Side-chain swaps in a nanobody against a DnaA domain protein

The target is the chromosomal replication initiator DnaA C-terminal domain-containing protein.

Target sequence: MELEYLIKKVNKHFNCDITQNSRERELVMARAVYFWLAKYTSKKSMKKIGAAVGRDHASVVYALSNLDNWIKWDDFFRVDFETLKMIVLSSYETEKITAESLLYKYNNLVIENDVLKKQLKKYQK

Starting nanobody, numbered sequentially along the chain: QVQLVESGGGLVQAGDSLRLSCAASGLTISSYVTGWFRQAPGREREFVASISWNGRTVYGTDSVKGRFAISRDNAKNTMYLQMNSLKPEDTAVYYCAALLQGTEFTDNFYWGQGTQVTVSS

The two are predicted to dock like this:
């Protein structure tokens, strides 16, 4: 899913602008919903996800690491998060995991790991 | 083994009421976010309403709010959509849906088969 689409959905649901440069609790929490949706539906890096709303990687990590706790202690926010999750994921196509799909992903990770090991060797002297 | 079964659809006249039912098996509806979506021909699937674990409800559009009411009966493991003052614009296939609560990313999004609602003028 495109980051701009996710930002629009979150802004509409919370009646806010998550691109504002603000640390107000309501905006921090609304941005966390966007970060969660983008993490699982966009295939973008945390850096790109954060940059789209004017936040750095550390802000994304902080918000995601606190999301479970905020949901636990704020019932209104939990309803908002879970409702928006349902709305967004209703149009998101989730690829079913099969044995063949898992093998394909495993083989690609093995190749990537070998490339990373060769790159690391260049720094071992 | 999860199954959601809608019923209560049909052909009605504008101004009429219908009550849709969604009977669940293989899951406990109070442990899920449950709701209704609808899809008219040639249109994207549209969120209608949801009911959360604590009974709080959310409605998708102003045209639905005030006319439709979502509810559930935990003892019957069944969710309902009461649709009042029906309009031709409400004509669609209505789907019930269930999504597991929490921050786990999951493909546990369950759909019913859909029930047709047709509102003639």
């Amino acid at each position: 899913m495109e980051l701009e689409y996710l930002i629009k959905k979150v802004n509409k649901h919370f009646n806010c602008d998550i691109t504002q440069n603000s640390r107000e609790r309501e905006l921090v929490m609304a941005r966390a919903v966007y970060f969660w949706l983008a993490k699982y539906t966009s295939k973008k890096s945390m850096k790109k996800i954060g940059a789209a709303v004017g936040r750095d990687h550390a802000s994304v990590v902080y918000a995601l690491s606190n999301l479970d706790n905020w949901i636990k202690w704020d019932d209104f926010f939990r309803v908002d998060f879970e409702t928006l999750k349902m709305i967004v994921l209703s149009s998101y196509e989730t690829e079913k995991i099969t044995a063949e799909s898992l093998l394909y992903k495993y083989n690609n990770l093995v190749i990537e790991n070998d490339v990373l090991k060769k790159q690391l060797k260049k720094y071992q002297k | 083994q999860v199954q959601l079964v809608e019923s209560g659809g049909g052909l009605v006249q504008a101004g009429d009421s219908l009550r849709l039912s969604c009977a669940a098996s293989g899951l406990t509806i109070s442990s899920y976010v449950t709701g209704w979506f609808r899809q008219a021909p040639g249109r994207e699937r549209e969120f209608v309403a949801s009911i959360s674990w604590n009974g709080r409800t959310v409605y998708g559009t102003d045209s639905v709010k005030g006319r439709f009411a979502i509810s559930r009966d935990n003892a019957k493991n069944t969710m309902y959509l009461q649709m009042n003052s029906l309009k031709p614009e409400d004509t669609a296939v209505y789907y019930c849906a269930a999504l597991l609560q929490g921050t786990e990313f999951t493909d546990n999004f369950y759909w019913g088969q859909g029930t047709q609602v047709t509102v003639s003028s």

Every structure here, and every rise, fall or lack of change in affinity, is a computed estimate rather than a measurement.

1. What does S52P+L99P+G102R+E104A do? In the binder, Ser52 rests on target Val79 and Leu99 on target Lys85 and Met86. The backbones of Gly102 and Glu104 hydrogen-bond to target Lys85, and Gly102 also to target Glu82. Predicted affinity is far lower, so the starting design remains the parent sequence. No reliable pose emerges, though the prolines may distort their loops and arginine may not fit where glycine sat.

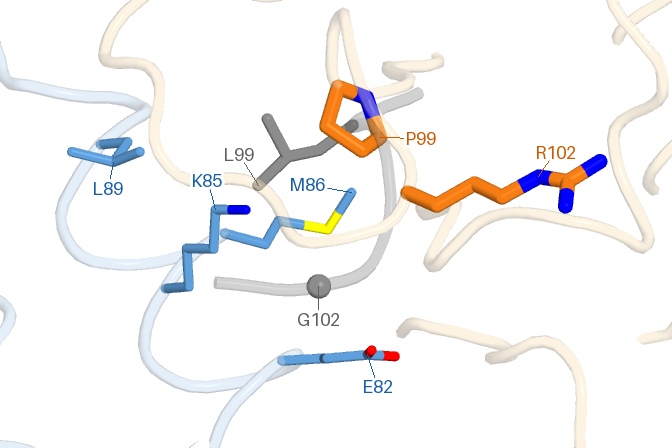
G102R and L99P laid onto the earlier pose, with old side chains gray, new ones orange, and target Glu82, Lys85, Met86 and Leu89 blue. Dashes in these pictures mark polar contacts in a single prediction; the discussion ignores those that don't recur across predictions.

2. How do three tyrosines, S52Y+L99Y+F105Y, fare? Binder Ser52 touches target Val79, Leu99 touches target Lys85 and Met86, and Phe105 in CDR3 lies against target Trp36, Tyr40 and Leu89. They give lower predicted affinity and are dropped. Tyr105 keeps the same partners, but Tyr99 trades target Met86 for Leu89, and Tyr52 reaches target Thr83 while binder Val58 loses it. Crowding is a possible cause.

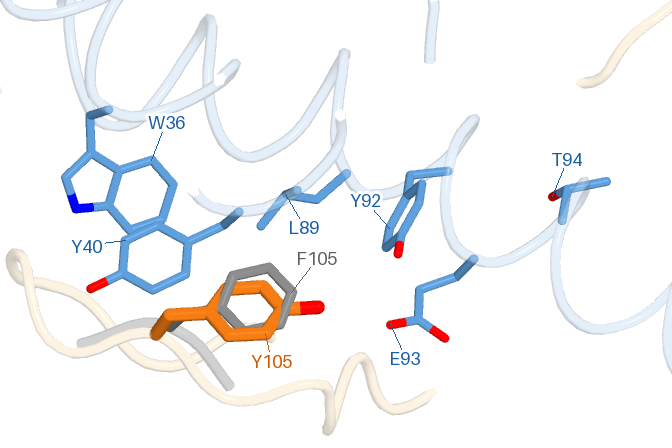
F105Y beside target Trp36, Tyr40 and Leu89.

3. What follows from S50G+Q101I+G102F? Binder Ser50 only grazes target Thr83 and Met86, Gln101 hydrogen-bonds to target Arg78, and the Gly102 backbone bonds to target Glu82 and Lys85. The parent sequence stays, as predicted affinity is much lower. The variant cannot be placed with confidence. As in step 1, a large residue replaces Gly102, hinting that there is little room there, though neither step isolates that swap.

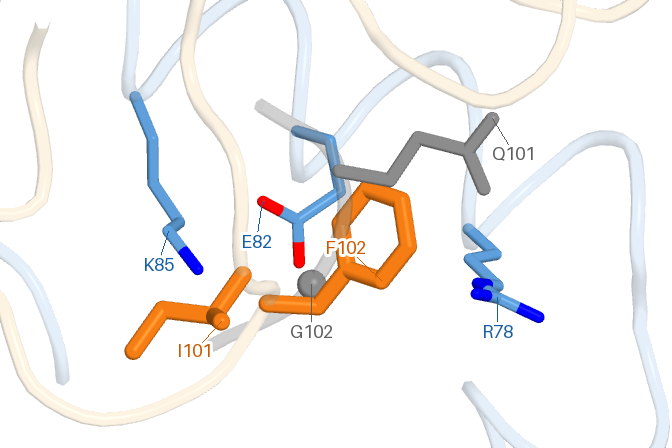
G102F and Q101I with target Arg78, Glu82 and Lys85.

4. Does D107V matter, given that Asp107 in the binder's CDR3 has no lasting contact with the target? Predicted affinity is higher, and the variant becomes the parent sequence. Val107 nestles against target Tyr40 and Leu89, and its backbone hydrogen-bonds to Tyr40. The pose shifts, giving binder Arg56 a salt bridge to target Asp80 while Gln101 loses its bond to target Arg78. A small hydrophobic group probably suits the tyrosine and leucine better than a carboxylate, which is costly to remove from water.

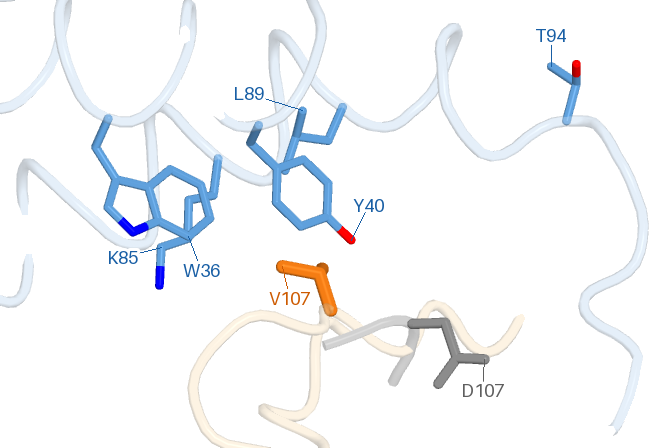
D107V near target Trp36, Tyr40 and Leu89.

5. What happens with F105P, where the binder's phenylalanine now leans on target Trp36? This single swap leaves predicted affinity far lower and is not kept. Pro105 touches target Tyr40 instead. The likely cost is the lost aromatic contact with tryptophan, perhaps compounded by proline restricting the CDR3 backbone.

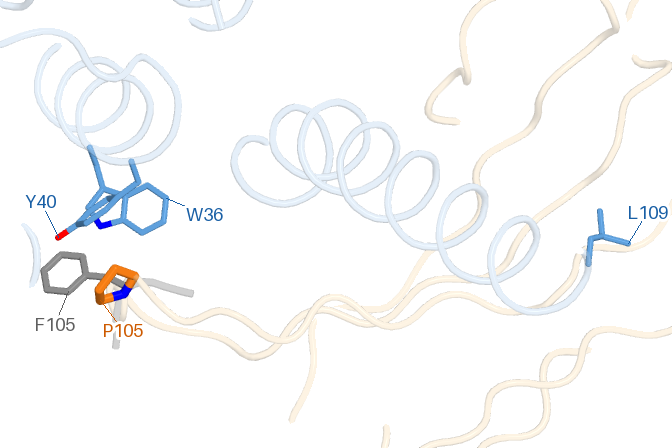
F105P with target Trp36 and Tyr40.

6. And F109L, at a CDR3 position whose ring covers target Met86, Leu89 and Ser90? Predicted affinity is essentially unchanged, and the parent sequence keeps Phe109. Although the pose moves, leucine reaches the same residues, so this patch seems to accept a hydrophobic side chain with or without a ring.

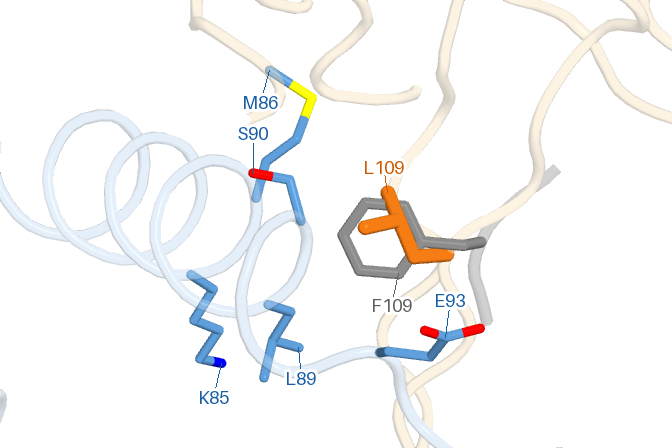
F109L against target Met86, Leu89 and Ser90.

7. Where does N54Y+R56N+A98K+F105I lead? Binder Asn54 skims target Asp75, Phe76 and Val79, and Arg56 touches Val79 and pairs with target Asp80. In CDR3, Ala98 brushes target Met86 and Phe105 meets target Trp36. It leads to much lower predicted affinity, and the swaps are discarded. In a shifted pose, Tyr54 bonds to target Asp75, but Asn56 holds nothing steadily and Ile105 leaves target Trp36. Losing the salt bridge and the ring plausibly outweighs the gains.

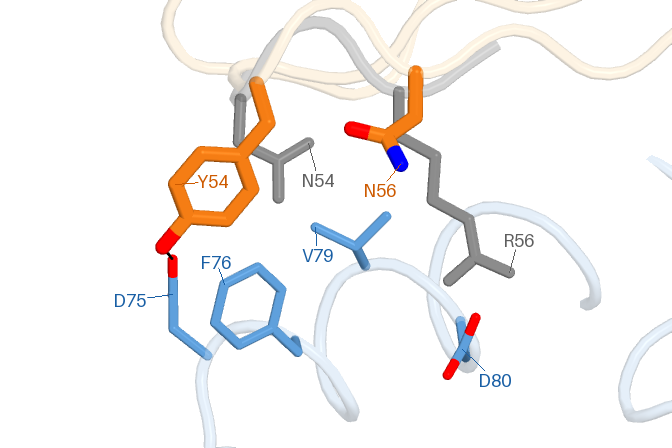
N54Y and R56N with target Asp75, Phe76, Val79 and Asp80.

8. What is the effect of W53Q in CDR2, where the tryptophan hydrogen-bonds to target Asp75 and lies across Arg78, Val79 and Glu82? Predicted affinity comes out far lower, so Trp53 stays. Gln53 offers only a hydrogen bond to target Glu82. The broad indole ring probably covers this stretch of helix in a way that a slim, flexible amide cannot.

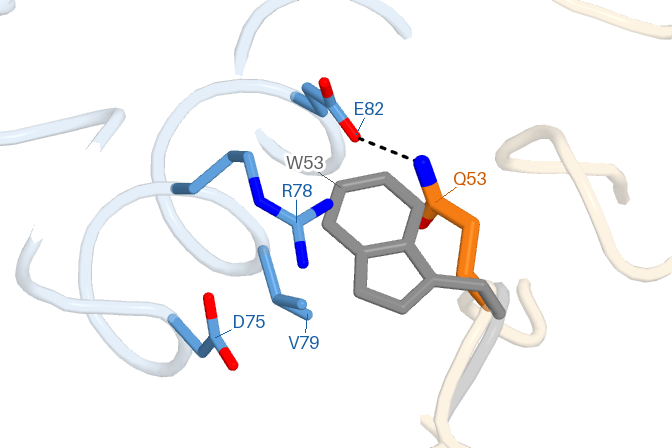
W53Q among target Asp75, Arg78, Val79 and Glu82.

9. How does T34D+T106S+V107I compare? Binder Thr34 and Thr106 lightly touch target Met86 and Tyr40 respectively, while Val107 sits on target Tyr40 and Leu89. With predicted affinity lower, the parent sequence holds. Ile107 keeps the packing but lacks the backbone bond to Tyr40. The pose also shifts, breaking the links from CDR2 to target Asp75 and Asp80. Either the extra bulk at 107 or the new charge at 34 could be responsible.

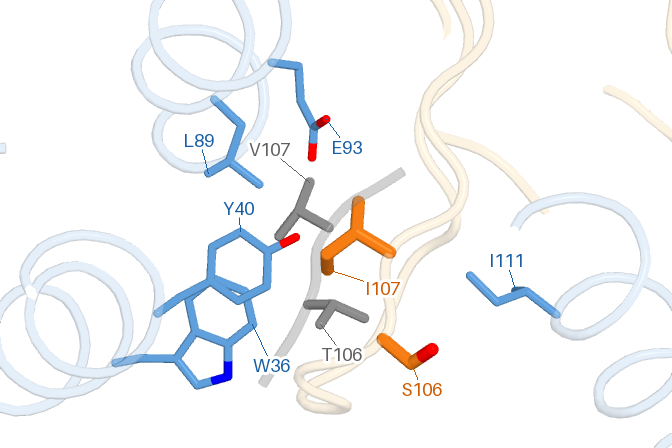
V107I and T106S near target Trp36, Tyr40 and Leu89, with the old binder laid onto the new pose.

10. What comes of V33L+S52A+V58I+F109L? Val33 in the binder's CDR1 contacts target Glu82, Thr83 and Met86. Ser52 and Val58 in CDR2 touch target Val79 and Thr83 respectively, and Phe109 covers target Met86, Leu89 and Ser90. Higher predicted affinity carries all four swaps into the parent sequence. Each position keeps its partners, and Ile58 adds target His13. The binder's framework residues Phe37 and Phe47 gain target Ile87 and Thr83 respectively, suggesting a snugger hydrophobic fit. Since F109L alone is neutral, the gain probably involves the other swaps.

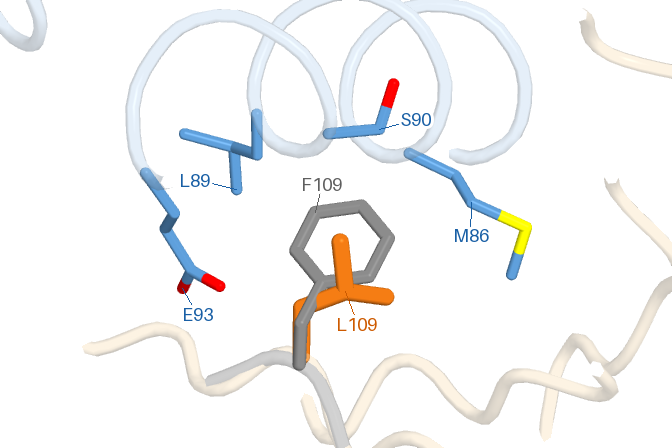
F109L near target Met86, Leu89 and Ser90, with the old binder laid onto the new pose.

11. What about T34V+F105M+L109Q? Binder Thr34 grazes target Met86, Phe105 now lies against target Trp36, Lys39 and Tyr40, and Leu109 covers target Met86, Leu89 and Ser90. Predicted affinity is lower, and nothing is carried forward. Met105 keeps the same neighbours, whereas Gln109 hardly reaches the target. A polar amide may be a poor match for that greasy patch, and methionine may not fully replace a ring.

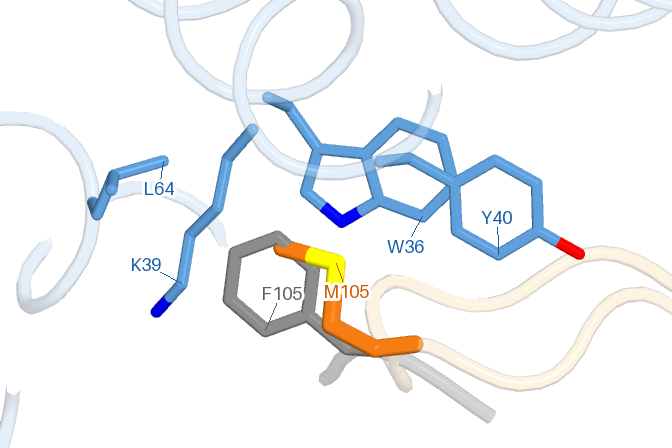
F105M beside target Trp36, Lys39 and Tyr40.

12. How does the binder respond to L33G+N54Q+F105Y+L109W? Its Leu33 rests on target Glu82, Thr83 and Met86, and its Asn54 now bonds to target Asp75. Phe105 meets target Trp36, Lys39 and Tyr40, and Leu109 meets target Met86, Leu89 and Ser90. Far lower predicted affinity leaves the parent sequence as it is. No dependable pose is available to explain this, but glycine at 33 could leave a hole in the middle of the interface.

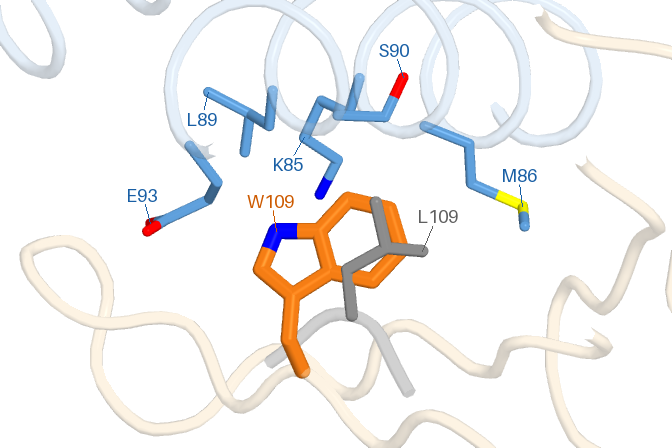
L109W with target Met86, Leu89, Ser90 and Glu93.

13. Which way does I58P+Q101S+E104S go? Binder Ile58 touches target His13 and Thr83, and Gln101 bonds to target Lys85. Glu104 makes a backbone bond to target Trp36 while sitting close to target Asp68. Predicted affinity is higher, making this the new parent sequence. Pro58 lies on target Val79 and Thr83, Ser101 hydrogen-bonds to target Arg78 and Glu82, and the Gly102 backbone regains target Glu82 and Lys85. Ser104 makes little contact but removes a negative charge beside Asp68. Less repulsion and a better seated CDR3 may both contribute.

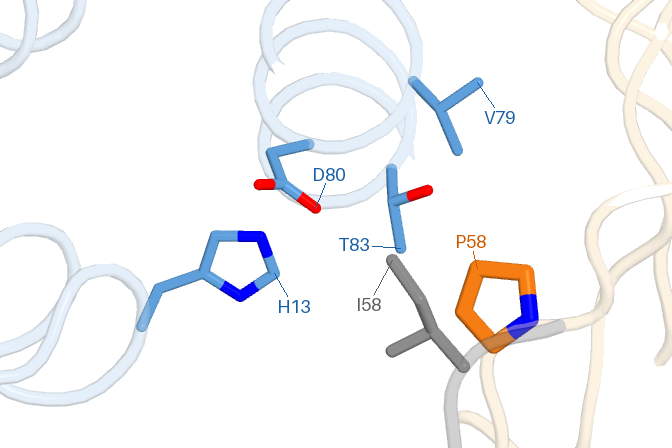
I58P with target His13, Val79 and Thr83.

14. What does L33Q+S50R+T103R+S104H bring? Binder Leu33 contacts target Glu82, Thr83 and Met86, while Ser50 and Ser104 only brush the target. Thr103 fits against target Leu67, Asp68 and Ile71, hydrogen-bonding to Asp68 and, through its backbone, to target Trp36. The result is much lower predicted affinity, so the swaps are set aside. Gln33 and Arg50 form new hydrogen bonds, and Arg103 makes a salt bridge with target Asp68. However, position 103 loses its other partners, and CDR2 loses its bonds to target Asp75 and Phe76. New polar links apparently do not make up for a disturbed fit.

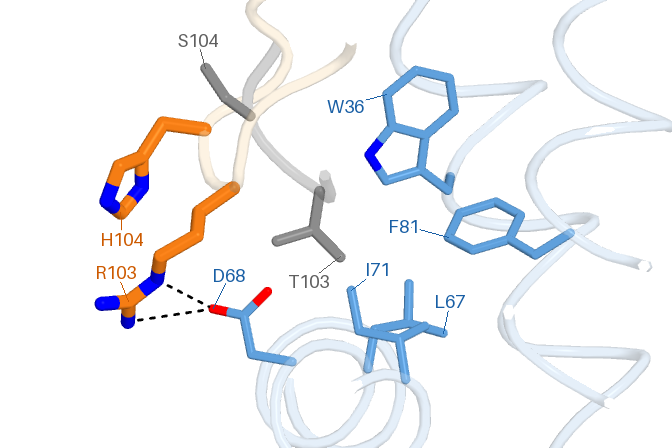
T103R and S104H near target Trp36, Leu67, Asp68 and Ile71.

15. How does S50T+N54D+R56F in CDR2 turn out? Binder Ser50 skims target Thr83, and Asn54 bonds to target Asp75. Arg56 lies along target Phe76 and Val79, bonding to the Phe76 backbone and pairing with target Asp80. Predicted affinity ends up lower, and the parent sequence stands. Asp54 now faces the like-charged Asp75, and Phe56 retains only packing with Phe76. This acidic patch probably prefers hydrogen-bond donors and positive charge.

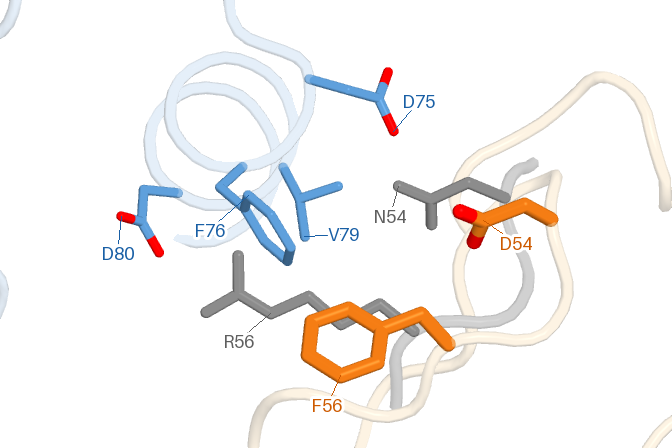
R56F and N54D with target Asp75, Phe76, Val79 and Asp80.

16. What results from S101D+F105L+V107K in CDR3? Binder Ser101 bonds to target Arg78 and Glu82, Phe105 rests on target Trp36, Lys39 and Tyr40, and Val107 on target Trp36, Tyr40 and Leu89. The variant has lower predicted affinity and is not adopted. Asp101 has no stable partner, perhaps because target Glu82 repels it. Leu105 loses target Lys39, and Lys107 keeps only target Leu89, again suggesting that charge is a poor fit at 107.

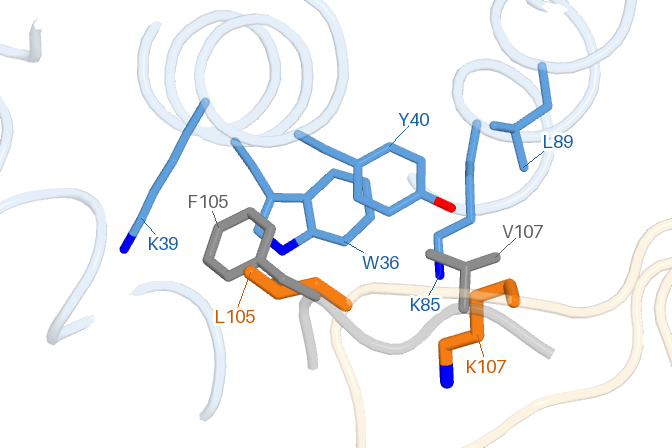
V107K and F105L beside target Trp36, Lys39, Tyr40 and Leu89.

The best design is the one from step 13, with far higher predicted affinity than the start and a confidently modelled interface. Relative to the start, it carries V33L+S52A+V58P+Q101S+E104S+D107V+F109L.

Final sequence: QVQLVESGGGLVQAGDSLRLSCAASGLTISSYLTGWFRQAPGREREFVASIAWNGRTPYGTDSVKGRFAISRDNAKNTMYLQMNSLKPEDTAVYYCAALLSGTSFTVNLYWGQGTQVTVSS

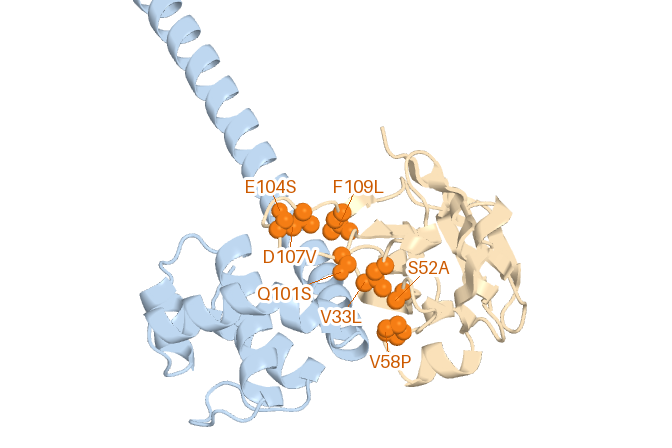
The whole final complex, with the target pale blue, the binder pale orange and side chains that differ from the start as orange spheres.

The predictions favor a binder that lays hydrophobic side chains along the target helix from Val79 to Ser90: Leu33, Phe37, Phe47, Leu99, Trp111, compact residues at 52 and 58, and leucine or phenylalanine at 109. Around target Asp75 and Asp80, they favor the binder's broad Trp53, a neutral hydrogen-bonding Asn54 and a positive Arg56. In CDR3, they favor small, uncharged residues from 101 to 104, with Ser101, Gly102 and Thr103 supplying hydrogen bonds, followed by Phe105 and Val107 against target Trp36 and Tyr40.

Single swaps give the clearest support to binder Trp53, Phe105 and Val107. On the less direct evidence of combined swaps, the predictions favor avoiding bulk at 52, 102 and 103, polar or charged side chains at 33 and 109, and acidic residues facing target Asp68, Asp75 or Glu82.